# Changing a nanobody against a DNA alkylation repair enzyme

The target is a DNA alkylation repair enzyme from a Bacteroidales bacterium.

Target sequence: MTNWAVCDTFCNHTMGAFLKSYPDYISRLYDWCSSPNKWIRRASAVSLIVPAREGLFLEESFKIAGLLLEDKEDLVQKGYGWLLKVSSHSHQEEVFNFVMERRGKMPRTALRYAIEKMPRELRSKAMEKIQ

Starting nanobody, numbered sequentially along the chain: QVQLQESGGGSVQAGGSLTLSCAASGYTFSDYSHGWFRQAPGKENEGVAAIGSYLGIKTYADSVKGRFTISRDNAKDTVYLRMNSLKPEDTAIYYCASGRFSGTRREYYQYWGQGTQVTVSS

Here is the predicted structure of the unmutated complex.
Amino acid sequence: MTNWAVCDTFCNHTMGAFLKSYPDYISRLYDWCSSPNKWIRRASAVSLIVPAREGLFLEESFKIAGLLLEDKEDLVQKGYGWLLKVSSHSHQEEVFNFVMERRGKMPRTALRYAIEKMPRELRSKAMEKIQ
Amino acid sequence: QVQLQESGGGSVQAGGSLTLSCAASGYTFSDYSHGWFRQAPGKENEGVAAIGSYLGIKTYADSVKGRFTISRDNAKDTVYLRMNSLKPEDTAIYYCASGRFSGTRREYYQYWGQGTQVTVSS
Repeated sequence: MTNWAVCDTFCNHTMGAFLKSYPDYISRLYDWCSSPNKWIRRASAVSLIVPAREGLFLEESFKIAGLLLEDKEDLVQKGYGWLLKVSSHSHQEEVFNFVMERRGKMPRTALRYAIEKMPRELRSKAMEKIQ
Repeated sequence: QVQLQESGGGSVQAGGSLTLSCAASGYTFSDYSHGWFRQAPGKENEGVAAIGSYLGIKTYADSVKGRFTISRDNAKDTVYLRMNSLKPEDTAIYYCASGRFSGTRREYYQYWGQGTQVTVSS
């Protein structure tokens, strides 16, 4: 059992449900994005996945992804990439635009996660090399 | 002390246009989402349009999509609602609101203006 599996289970189910009921606490996640602990930085994104699956809190999810954008840790990149992927279910155009504006700085791991469920045309455009 | 002051309301014939303004003070404007809500007689307050604080993503009620445009000017601490192709059903008191979360849900907004009347005649 890995620490991210435990974190994902708690953050996805428990924290996500809590934040839907008490959204004022979402601002605490912004502070987590600068934690020296990579698990806490990942948790800042993963905590929004349940509400994001329902199409909620898109601006807040983009703020988290922006704060984590250039994070060097693979598990953090996958965390916010996963949040963007889930957000794209209800907000594909907005997530695509977010990615296209930032793909010059966004790690390829996060980029691939974010666009995974998009149509091939959009995935190809997002993956094009930048001059 | 937070204040929101709407202006630009009035009477217009169906098919006309109006632009509402909401001047804000007492908080850091760019940190907040802003929305426009309306209340017609005998109806609940309903969200019309919202603009997010971070990227300015715009949300609209289905009944106004394509006709109304929300915008903001962070330099003037002002949010706008441009209303085109107005219908008698758009007659209501329009309220500006600000809060921490974007969307047309009333629960996202802590601060509210006094409202401005918009009347659309046949």

All structures and binding outcomes here are computed by a model rather than measured.

## Variant 1: Y54R, F101L, S102N

The binder's Tyr54, in CDR2, packs against target Phe62 and Lys63. In CDR3, Phe101 covers target Pro23, Asp24, Ile26 and Glu60, while Ser102 meets target Glu59. Are these changes likely to hurt binding?

Prediction: Yes, they likely hurt it badly.

The model cannot place this variant reliably. Losing both aromatic rings may be responsible.

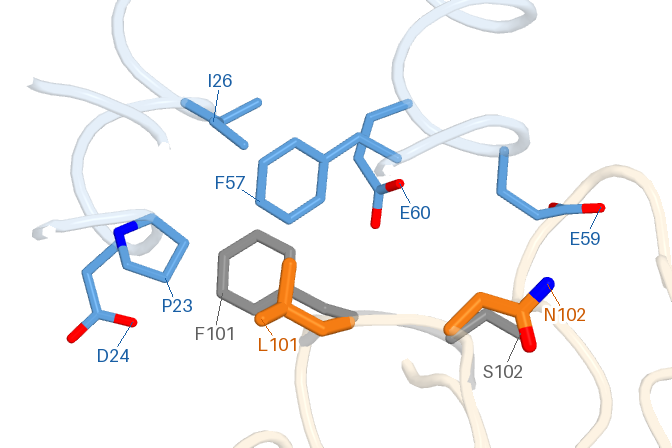
F101L and S102N overlaid on the earlier pose, with old side chains gray, new ones orange, and target residues, including Pro23 and Glu59, blue. These views use one predicted model apiece and draw its polar contacts as dashes; a bond that most other predictions lack is treated as absent in the text.

## Variant 2: L55I, F101W, Y108D

The binder's Leu55, in CDR2, touches target Phe62 and Phe98. Its Phe101 covers the target's Pro23 patch, and its CDR3 Tyr108 rests on target Phe57. What's the binding outcome?

Prediction: A large reduction.

No dependable pose emerges. Aspartate plausibly suits an aromatic neighbour poorly, though its effect isn't isolated.

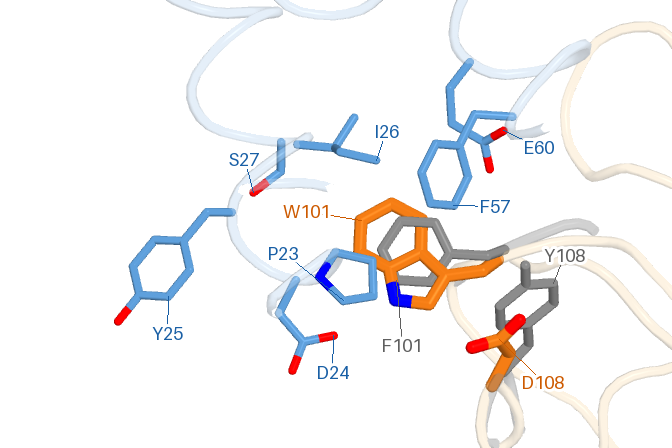
F101W and Y108D overlaid on the earlier pose, near target Pro23, Asp24 and Phe57.

## Variant 3: I57V

In CDR2, the binder's Ile57 makes a backbone hydrogen bond to target Glu59 and packs against Glu59 and Phe62. Is valine a downgrade?

Prediction: No, essentially a lateral move.

Valine keeps those contacts, so the missing carbon seems dispensable here. The starting design remains the running best.

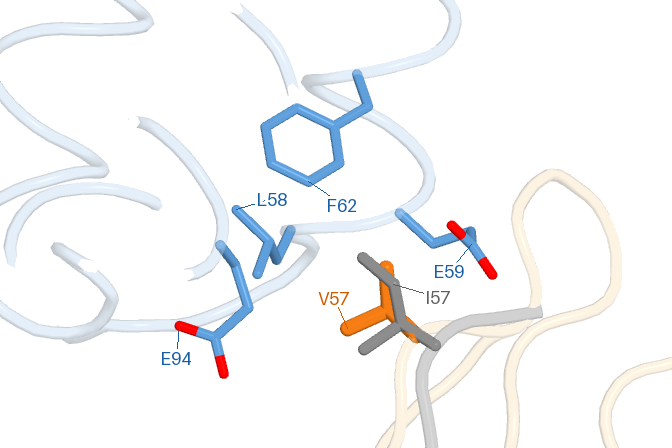
I57V beside target Glu59, Phe62 and Glu94.

## Variant 4: Y54L, L55W, F101R

The binder's Tyr54 and Leu55 share target Phe62, while its Phe101 lies against the target's Pro23 patch. Is this variant stronger or weaker than the running best?

Prediction: Much weaker.

Its placement is uncertain, so contacts cannot tell us which change matters.

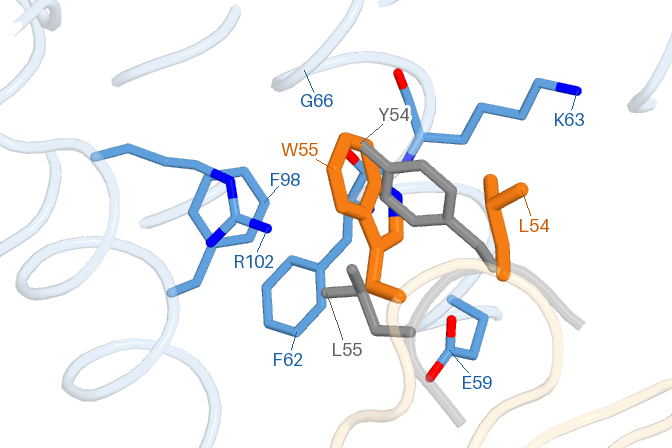
Y54L and L55W near target Phe62, Lys63 and Phe98.

## Variant 5: L55P

Besides its aromatic contacts, the binder's Leu55 makes a backbone hydrogen bond to target Glu59. Claim: the proline variant and the running best bind about equally. True or false?

Prediction: False; the variant is expected to bind far worse.

The model finds no convincing pose. Proline lacks a backbone NH and restricts loop shape, which probably disrupts the grip on Glu59.

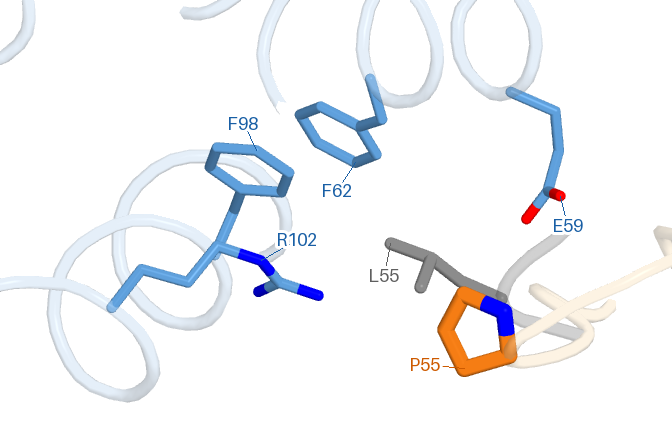
L55P overlaid on the earlier pose, near target Glu59, Phe62 and Phe98.

## Variant 6: Y54F, L55F, R106I

The binder's Tyr54 and Leu55, both against target Phe62, become phenylalanines. Its CDR3 Arg106, which has no stable contact, becomes isoleucine. What's the verdict?

Prediction: Unfavourable, with weaker binding.

The pose is unresolved, leaving the cause open.

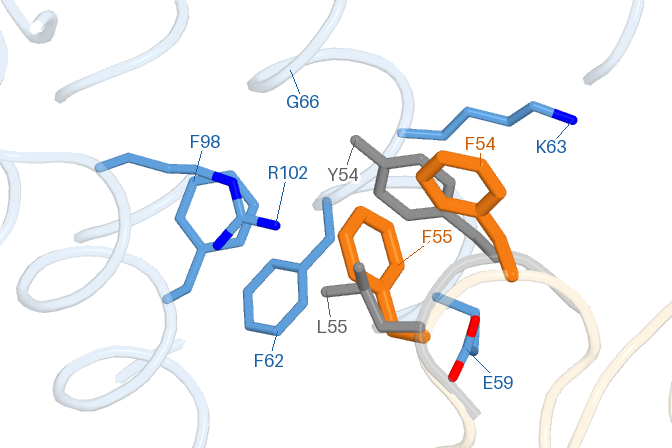
Y54F and L55F near target Phe62, Lys63 and Phe98.

## Variant 7: F101G, G103F, T104D

The binder's Phe101 gives up the ring that covers target Pro23, Asp24, Ile26 and Glu60. Its CDR3 neighbours Gly103 and Thr104 have no lasting contacts. Should we expect these changes to hurt?

Prediction: No, they should help greatly.

All three carry forward into the new running best, yet none of the new residues steadily touches the target. Elsewhere, binder Asp31 gains a salt bridge to target Lys63, and binder Tyr32 gains a hydrogen bond and packing with target Asp24. Binder Leu55 and Ser102 lose target Phe98 and Glu59, respectively.

Binder Arg100 occupies much of the ring's former patch in this design. Glycine may let the loop settle more favourably, but no single change can take the credit.

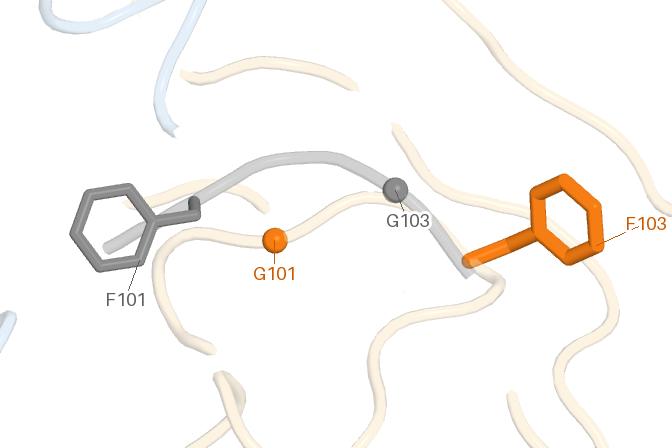
F101G and G103F, with the old binder overlaid on the new pose.

## Variant 8: L55A, I57V, G101L

The binder's Leu55 touches target Phe62, and its Ile57 now packs against target Glu59, Phe62 and Glu94. Its Gly101 has no regular partner. What happens to binding?

Prediction: A large reduction.

There is no reliable pose to inspect. Thinner CDR2 packing and added CDR3 bulk could both contribute.

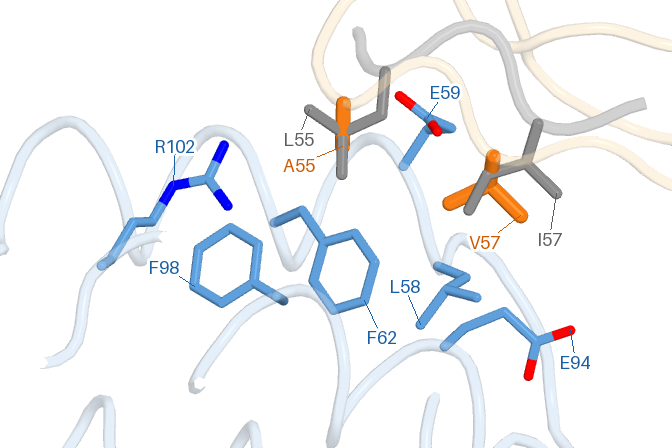
L55A and I57V near target Glu59, Phe62 and Glu94.

## Variant 9: G101L

This time only the binder's Gly101, which makes no steady contact, changes. Is leucine a downgrade from the running best?

Prediction: Yes, a large downgrade.

Leucine merely grazes target Phe57. The binder loses Asp31's salt bridge to target Lys63, Tyr32's packing against target Asp24, and Arg100's hydrogen bond to the backbone of target Pro23. Glycine's small size or flexibility probably helps other residues reach their partners.

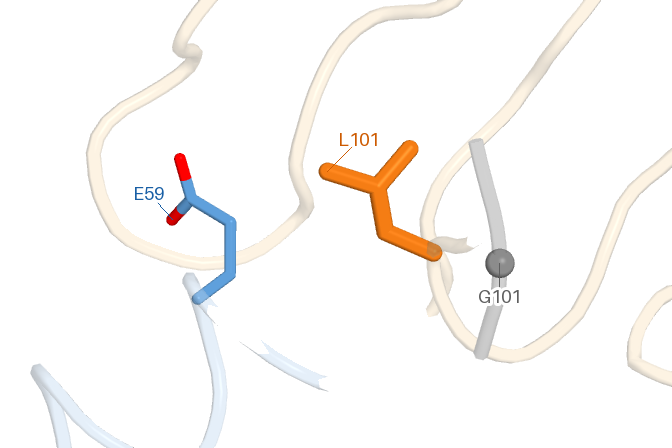
G101L near target Glu59.

## Variant 10: G52L, R100K, Y111R

The binder's Gly52, in CDR2, brushes target Glu59. In CDR3, Arg100 bonds to target Pro23's backbone, packs against Pro23, Ile26 and Phe57, and forms a salt bridge with Glu60. Binder Tyr111 hydrogen-bonds to target Asp24. Is the variant stronger or weaker?

Prediction: Far weaker.

The model cannot settle on a pose. Lysine keeps arginine's charge but lacks its flat, hydrogen-bonding guanidinium group, one possible cause among several.

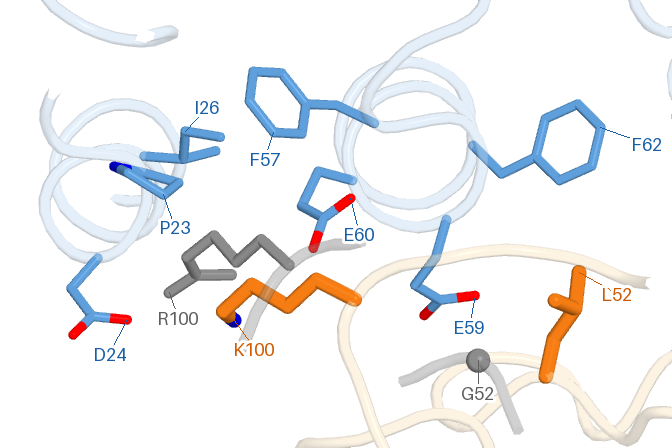
R100K and G52L near target Pro23, Glu59 and Glu60.

## Variant 11: I57V

The binder's Ile57 sits against target Glu59, Phe62 and Glu94. Claim: the valine variant and the current running best bind about equally. True or false?

Prediction: False; the variant should bind worse.

Valine keeps Glu59 and Glu94 but loses Phe62. Binder Leu55 regains target Phe98, while target Asp24 loses its packing with binder Tyr32 and its bond to binder Tyr111. The same change is neutral in variant 3, where Phe62 contact survives, so isoleucine's extra reach apparently matters in this setting.

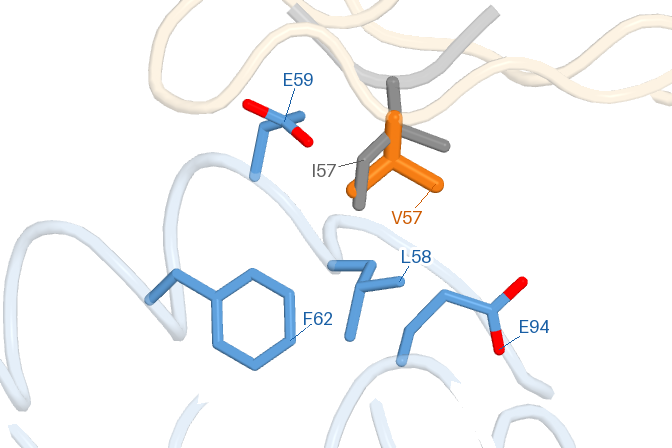
I57V beside target Glu59, Phe62 and Glu94.

## Variant 12: G52H, Y54R, Y108I

The binder's Gly52 skims target Glu59, its Tyr54 packs against target Glu59, Phe62 and Lys63, and its Tyr108 spans target Lys20, Pro23, Leu56 and Phe57. What's the verdict?

Prediction: Unfavourable, with much weaker binding.

No clear pose results. Removing tyrosines from both loops may strip away too much packing surface.

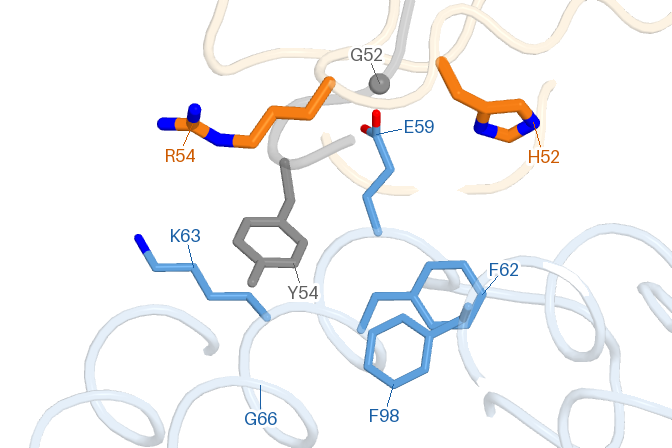
Y54R and G52H near target Glu59, Phe62 and Lys63.

## Variant 13: Y54T, L55H, Q110N

The binder's Tyr54 and Leu55 lean on target Phe62, and its CDR3 Gln110 hydrogen-bonds to target Asp24. Is this combination likely to harm the interaction?

Prediction: Yes, probably severely.

The placement is doubtful. More polar side chains may suit Phe62 poorly, and the shorter asparagine might miss Asp24.

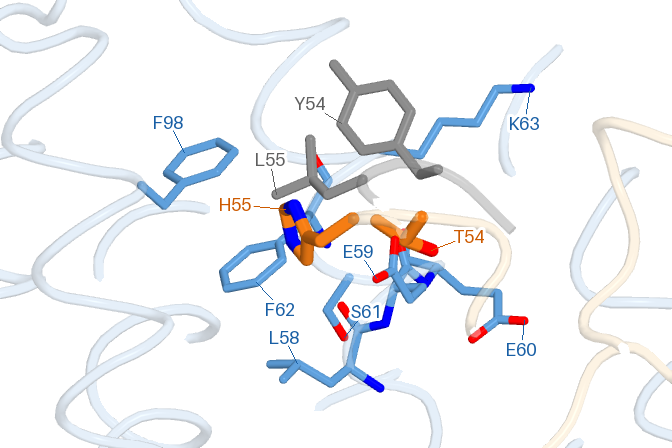
Y54T and L55H overlaid on the earlier pose, near target Glu59, Phe62 and Lys63.

## Variant 14: Y54R, L55M, G56L

The binder's Tyr54, Leu55 and Gly56 each make a backbone hydrogen bond to target Glu59. What's the binding outcome of replacing them?

Prediction: A steep reduction.

New contacts cannot be assigned with confidence. The changes may distort the turn that holds Glu59.

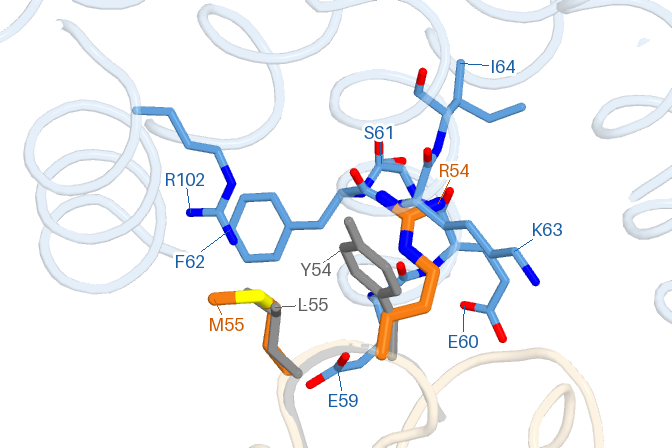
Y54R and L55M overlaid on the earlier pose, near target Glu59, Phe62 and Lys63.

## Variant 15: Y54R

The binder's Tyr54, against target Glu59, Phe62 and Lys63, now changes alone. Should arginine be considered a downgrade?

Prediction: Yes, a major one.

This change is enough to leave the pose unresolved. Arginine probably fails to reproduce the ring's packing, and Lys63 may repel it despite the nearby glutamate.

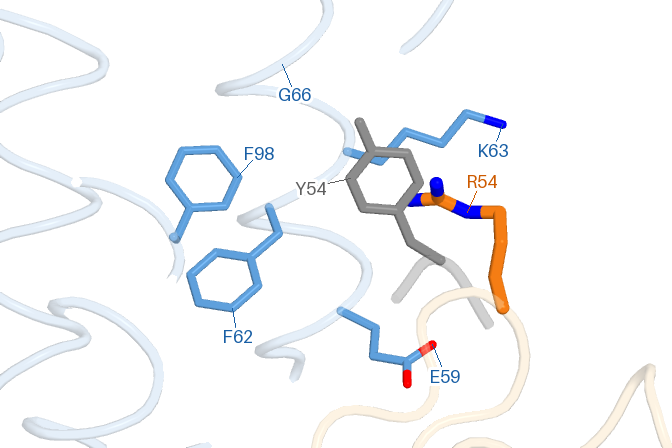
Y54R beside target Glu59, Phe62 and Lys63.

## Variant 16: Y32G

In CDR1, the binder's Tyr32 hydrogen-bonds to target Asp24 and packs against it. Is the glycine variant stronger or weaker than the running best?

Prediction: Stronger.

Y32G carries forward. Gly32 has no stable contact, but binder Arg105 gains a hydrogen bond to the backbone of target Glu54, while binder Gly56 loses its bond to target Glu59. These trades don't clearly explain the gain; removing the ring may let the loops adjust.

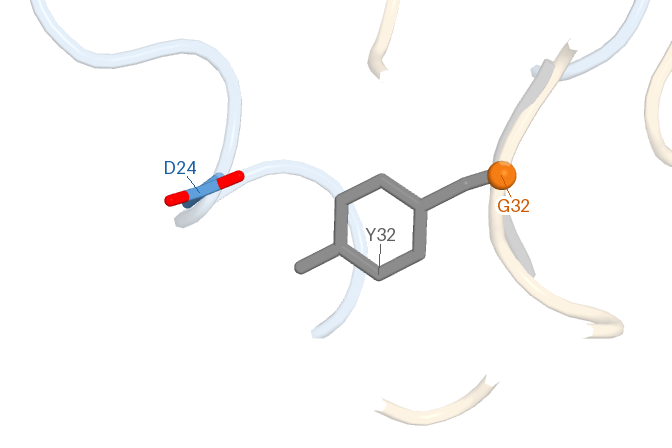
Y32G beside target Asp24.

## Variant 17: Y54L, L55Q, Y111T

The binder's Tyr54 and Leu55 hold target Glu59 and Phe62, and its Tyr111 bonds to target Asp24. Claim: this variant binds about as well as the running best. True or false?

Prediction: False; it is expected to bind far worse.

The model offers no trustworthy pose. Poorer CDR2 packing and threonine's shorter reach are plausible causes.

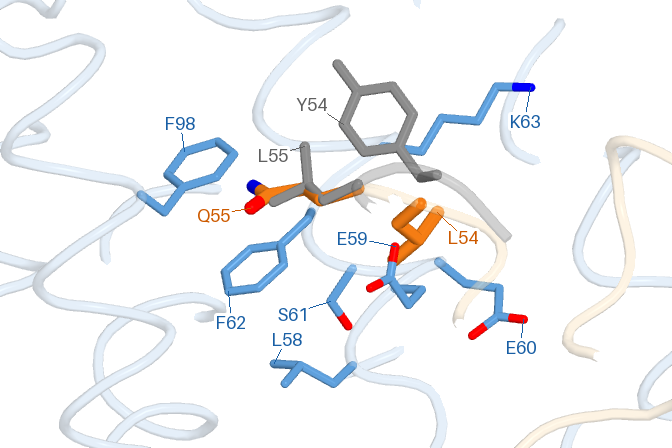
Y54L and L55Q overlaid on the earlier pose, near target Glu59, Phe62 and Lys63.

## The final design

The overall best is variant 16, carrying Y32G, F101G, G103F and T104D. It is predicted to bind far better than the start, with a confidently modelled interface.

Final sequence: QVQLQESGGGSVQAGGSLTLSCAASGYTFSDGSHGWFRQAPGKENEGVAAIGSYLGIKTYADSVKGRFTISRDNAKDTVYLRMNSLKPEDTAIYYCASGRGSFDRREYYQYWGQGTQVTVSS

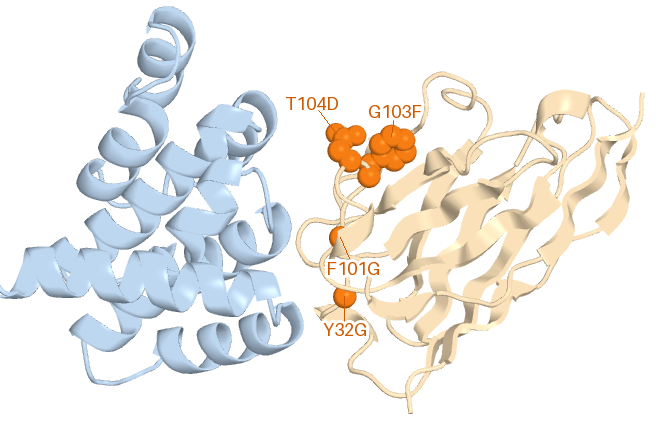
The final complex, with the target pale blue, the binder pale orange, and side chains that differ from the start as orange spheres.

## What this target wants from a binder

The predictions favour a CDR2 whose backbone hydrogen-bonds to target Glu59 while its side chains cover target Phe62: an aromatic tyrosine at 54, and hydrophobic leucine and isoleucine at 55 and 57.

In CDR3, they favour a long, positive Arg100 that reaches target Pro23 and Glu60, and an aromatic Tyr108 against target Lys20, Leu56 and Phe57. Binder Gln110 and Tyr111 supply hydrogen bonds to target Asp24, as binder Arg105 does to target Glu54's backbone. None of these positions is changed alone, so their roles rest mainly on modelled contacts.

The predictions also favour glycine at binder positions 32 and 101, even though the original aromatic residues touch the target. They argue against arginine at 54, proline at 55, leucine at 101 and, once CDR3 is remodelled, valine at 57. A change that looks harmless in one design deserves another check in the next.